Engineer: The target is a bacterial ThiamineS protein: MDVLIPTPLHSYTGSPRVQAHGETLSGLLDDLDRQFPGIRFRIVDEQNRMRPNMRCFVNNAAVFDLGLPLKESDEVVIVQALSGG

The starting minibinder is: MKLRKFKIRFELDDGSIVTVDVEIDEEEIKYSNPQIPVTVNGVTYILYIVIYKENGKWFSKGFVEKQ

Backbone model:
């Protein structure tokens, strides 16, 4: 599935768009880290919680549950906000 | 500081499409995606702006979280 990568993380991916796969959002993040080591830790913490300044959108809807099932037709967007919220 | 104007298109939870004009500092986008509050018909959202330059062309798109 297509994953849109926030500009601050392009240092890991070299591209604003990458292909990744996962049965859940957590699995997708694992696949991203397999391709781009270290990127998962920028998005989630050691306890598998999304960092306060990170947002994920699946098909234009904000998602906070890493267990959310994904389909190959889904569009995933990762956002990094400055304000730590 | 490199201010540049963008038209940001985003979809609300009812499926409607909104476009807003914003001014963004090009130097700041490398550290974070911009976020701004927007109000549409009395409802407030936080608009997160995905924006980057690729092959000499700008990409921009908005994503909202209802407040």

Analyst: Every structure and effect here is computed, not measured.

Engineer: Binder Y48 hydrogen-bonds to target R55 and lies against R55, F57, V79 and A81, while binder E65 forms a salt bridge with R55. Is predicted binding lower or higher after Y48Q with E65I?

Analyst: Much lower. Q48 keeps only F57 and V79, and I65 rests on target F57. Losing the aromatic ring and the bonds to R55 probably hurts, though the replacements can't be judged separately.

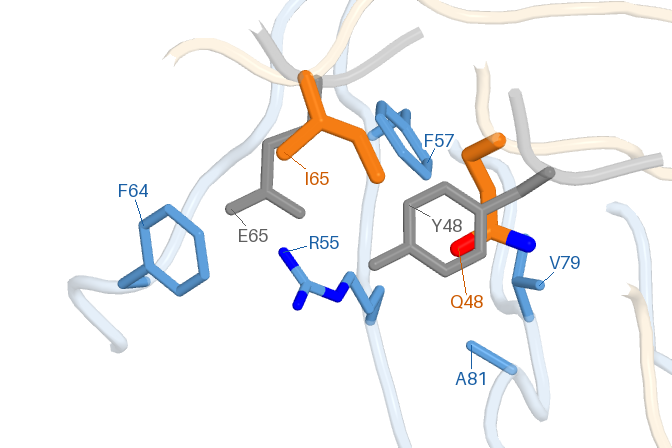
Y48Q and E65I near target R55, F57, F64, V79 and A81, with old side chains gray, new ones orange and target residues blue. In every panel, a dashed line is a polar contact in that particular model; the discussion ignores those that don't recur across predictions.

Engineer: Binder K30, in the helix, grazes target T7 and P8, and V50, on a strand, meets target L4. In which direction do K30R and V50P push modelled binding?

Analyst: Sharply downward. R30 has no stable contact, P50 meets target V79, and binder S32 and N33 lose packing on target V79, A81 and L82. Proline may distort the strand, but K30R could share the blame.

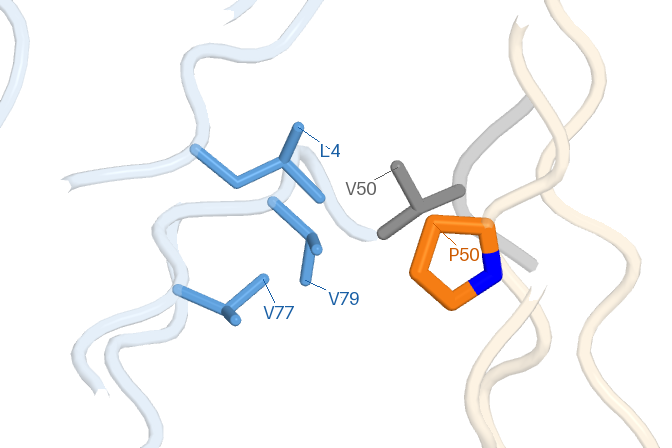
V50P beside target L4, V77 and V79.

Engineer: Binder Y31 makes a backbone hydrogen bond to target Q80. True or false: Y31F is predicted to bind less tightly than the reference, our best design so far.

Analyst: False; it is roughly equal. F31 only brushes target P8 and Q80, while binder Y52 and E54 gain polar bonds to target R17, which may compensate.

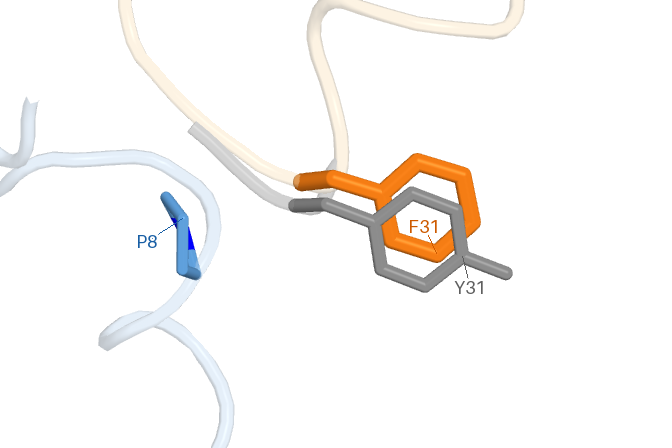
Y31F beside target P8.

Engineer: Binder E54 rests against target P16. Is computed binding lower or higher after E54D?

Analyst: Neither; essentially the same. The shorter aspartate hardly reaches P16, suggesting that this contact contributes little.

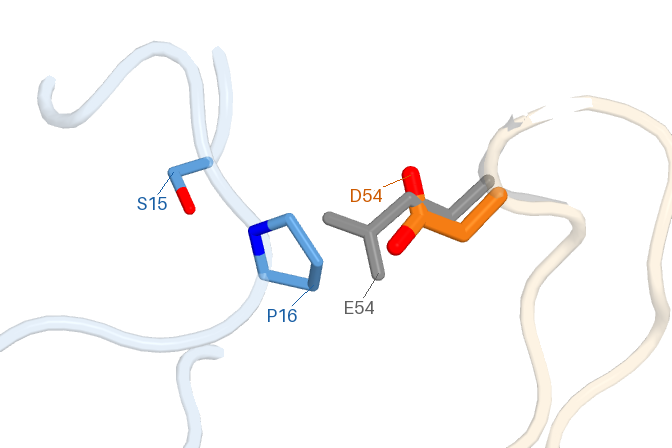
E54D beside target S15 and P16.

Engineer: Y48F removes the hydroxyl from the binder ring that covers target R55, F57, V79 and A81. Which way does predicted binding move?

Analyst: Nowhere; it stays put. Phenylalanine keeps that packing without the hydrogen bond to R55, so the ring seems to matter more than the hydroxyl.

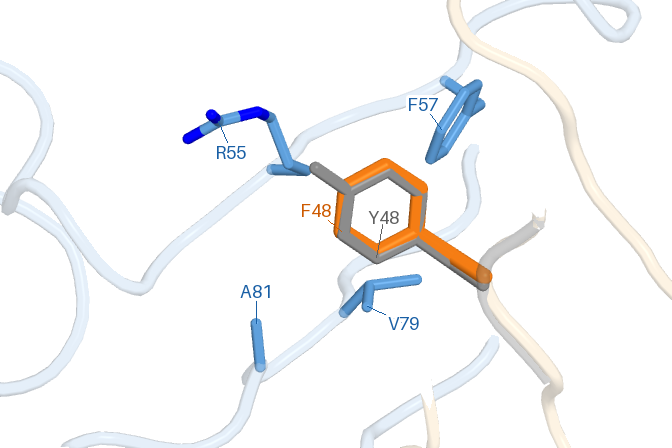
Y48F among target R55, F57, V79 and A81.

Engineer: Binder S32, in a loop, sits against target A81 and L82, and Y48 covers the patch around F57. True or false: S32L with Y48A is expected to bind less tightly than the reference.

Analyst: True, far less tightly. The binder has no reliable placement, so new contacts can't be read. Alanine presumably leaves the patch uncovered, and leucine may crowd the loop.

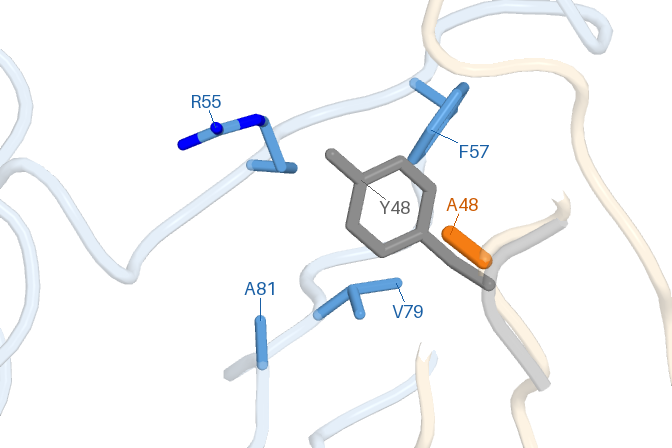
Y48A with target R55, F57, V79 and A81.

Engineer: Binder I17 has no lasting target contact, and S32 meets target A81 and L82. Is modelled binding lower or higher after I17Y with S32Y?

Analyst: Much lower. Neither tyrosine engages the target, and the binder shifts, losing the hydrogen bonds from its N33 to target Q80 and its Y48 to target R55. Position 32 may lack room for bulk, though neither larger residue appears there alone.

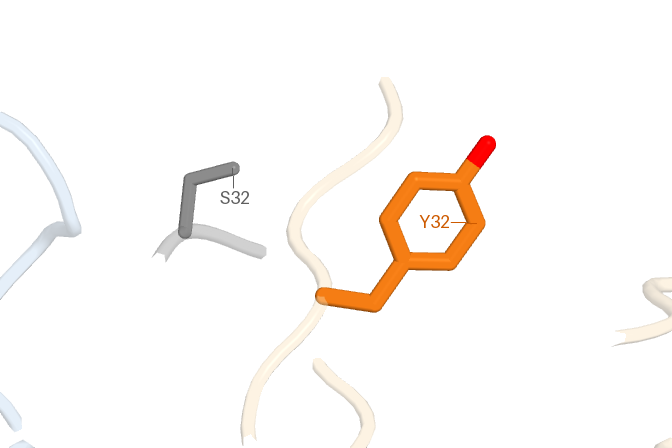
S32Y, with the old binder laid onto the new pose and no target residue close enough to draw.

Engineer: Binder F63 lies against target F57, N60 and V77. In which direction does F63L push computed binding?

Analyst: Neither way. Leucine reaches the same residues, so a nonpolar side chain without a ring appears sufficient. The reference is still the starting design.

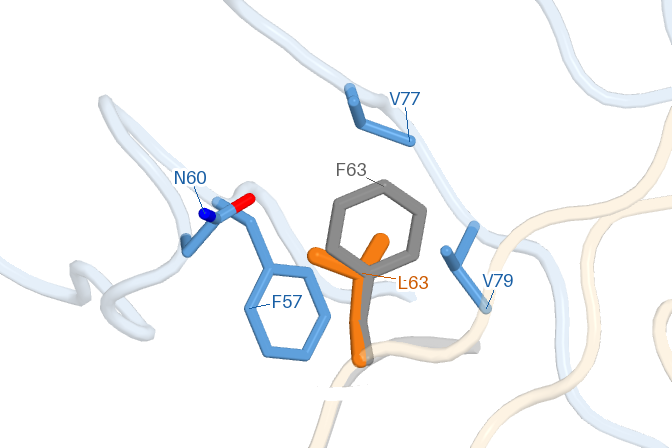
F63L among target F57, N60, V77 and V79.

Engineer: Binder I51, on a strand, makes a backbone hydrogen bond to target T7. True or false: I51P is predicted to bind less tightly than the reference.

Analyst: False; it binds more tightly in the prediction and becomes the reference. P51 only skims T7, but binder I29 now packs against that threonine and makes a backbone hydrogen bond to it, while binder V50 gains target V77. Proline has no amide hydrogen to donate, and the resulting rearrangement may seat the helix better.

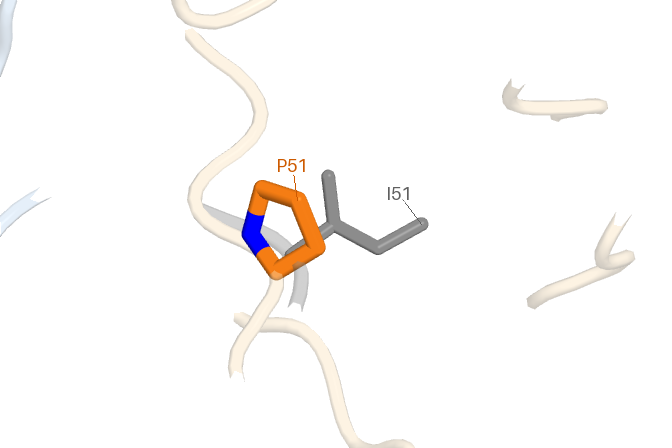
I51P, with no target residue close enough to draw.

Engineer: Binder V64 only brushes target F57. Is predicted binding lower or higher after V64I?

Analyst: Lower. Isoleucine brushes F57 just as lightly, so the contacts don't explain the drop.

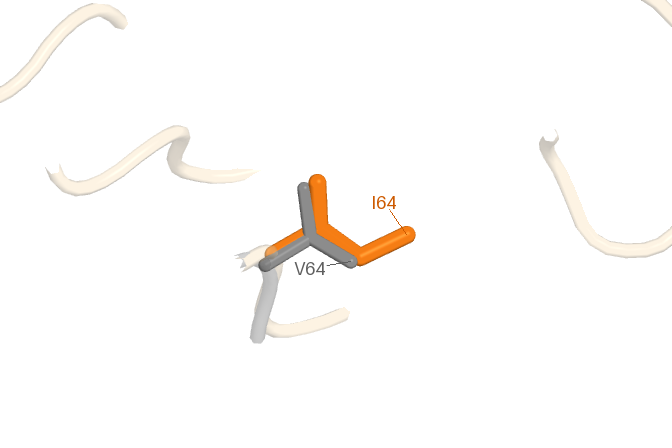
V64I, with no target residue near enough to show.

Engineer: Binder Q35 grazes target A81 and L82. Which way does Q35T push modelled binding?

Analyst: Nowhere much. Threonine grazes only A81, so the slight contact with L82 seems dispensable. The reference keeps Q35.

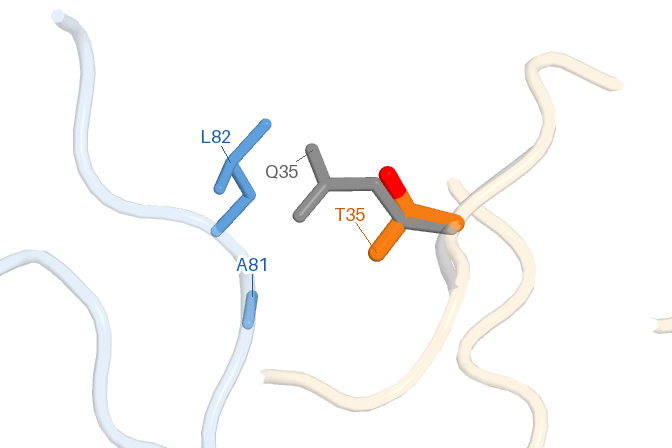
Q35T beside target A81 and L82.

Engineer: Binder S60, on a strand, has no stable target contact. True or false: S60T is expected to bind less tightly than the reference.

Analyst: True, and by a wide margin. T60 makes no stable contact either, yet binder I29 loses its packing on target T7, Y31 its bond to target Q80, and Y52 its contact with target P16. The added methyl may disturb the binder's own packing and displace them.

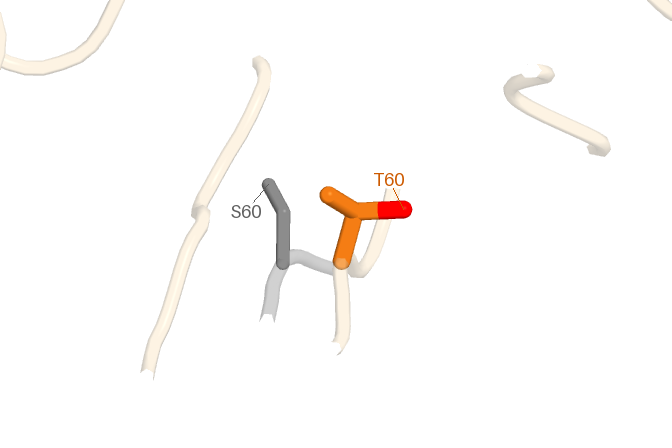
S60T, with no target residue close enough to draw.

Engineer: Binder M1 has no lasting target contact, and Q35 skims target A81 and L82. Is computed binding lower or higher after M1P with Q35T?

Analyst: Higher, and both replacements enter the reference. P1 doesn't engage the target, and T35 again skims A81. Since Q35T alone changes little, the gain probably comes from M1P or the combination, but the contacts offer no reason.

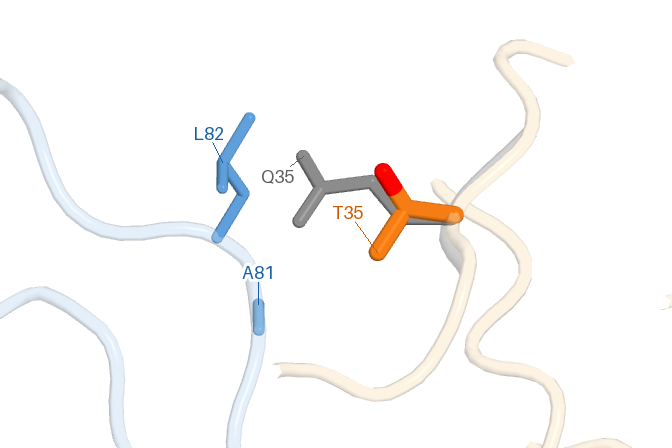
Q35T near target A81 and L82.

Engineer: Binder Y31 has its backbone bond to target Q80, and Y48 bonds to target R55 while covering the F57 patch. In which direction do Y31K and Y48W push predicted binding?

Analyst: Steeply downward. K31 loses the bond and only brushes target P8. W48 still covers R55, F57, V79 and A81, without the hydrogen bond. Phenylalanine at either position gives up the corresponding bond harmlessly, so lysine's charge, the missing ring at 31 or tryptophan's bulk is a likelier cause.

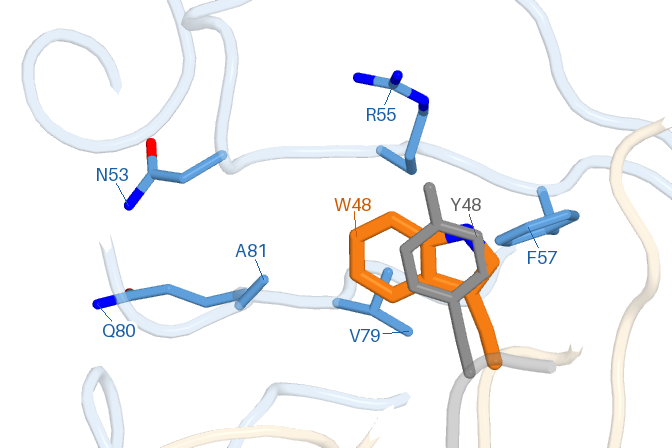
Y48W among target N53, R55, F57, V79, Q80 and A81.

Engineer: Binder I29 packs against target T7 and makes a backbone bond to it, and F63 meets target F57, N60 and V77. True or false: I29L with F63M is predicted to bind less tightly than the reference.

Analyst: False; the prediction is tighter binding, and this variant becomes the reference. Both new residues keep the old contacts. Binder V50 gains target V79, and binder K61 settles against target L4, no longer close to the like charge of target R17. Better fit and less repulsion may explain it, though neither replacement can be credited alone.

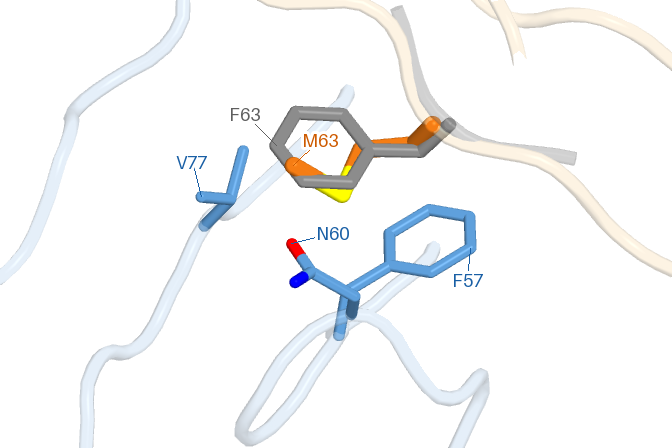
F63M among target F57, N60 and V77.

Engineer: Binder V50 now rests on target V77 and V79, while E65 lies against target R55 and A62 and salt-bridges to R55. Is modelled binding lower or higher after V50I with E65K?

Analyst: Much lower, so the reference stands. I50 adds target L4, but K65 leaves R55 and lies against target A62 and F64. Swapping an acid for a positive charge near arginine is the likely problem, although crowding by isoleucine can't be excluded.

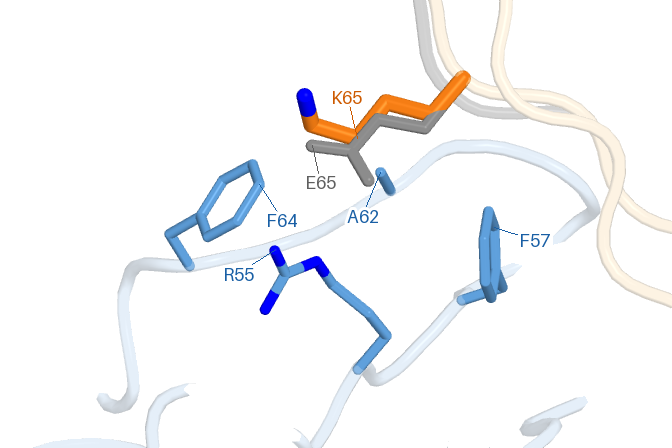
E65K near target R55, F57, A62 and F64.

Engineer: Which design comes out best overall?

Analyst: The one carrying M1P, I29L, Q35T, I51P and F63M, with a confidently modelled interface and far better predicted binding than the start: PKLRKFKIRFELDDGSIVTVDVEIDEEELKYSNPTIPVTVNGVTYILYIVPYKENGKWFSKGMVEKQ

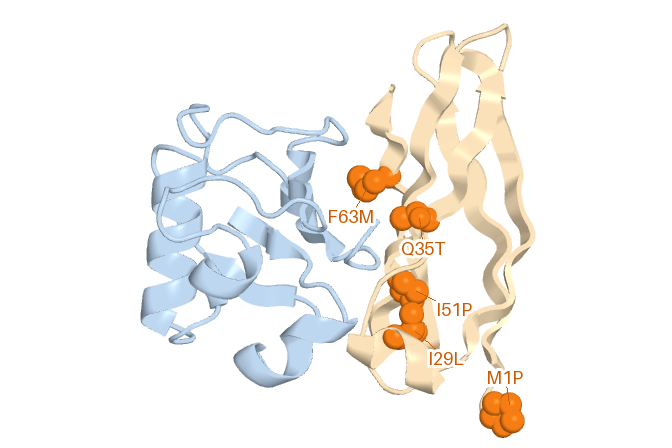
The whole final complex, with the target pale blue, the binder pale orange and side chains that differ from the start as orange spheres.

Engineer: What does this target want from a binder?

Analyst: The predictions favor covering its largely nonpolar face at F57, V77 and V79. That means tyrosine or phenylalanine at binder 48, valine at 50, and a hydrophobic residue such as methionine at 63. Around that core, they favor binder E65 paired with target R55, and binder Y52 and E54 at target P16 and R17, though aspartate also serves at 54. Binder L29 holds target T7, an arrangement that arrives with proline at 51. Binder N33 bonds to the backbone of target Q80, next to an aromatic residue at 31 and a small serine at 32.

The predictions argue against enlarging binder S60 or V64, although neither has much target contact. On evidence from paired replacements only, they also discourage losing the acid at 65, shrinking or enlarging the ring at 48, bulk at 32, lysine at 31 and proline at 50.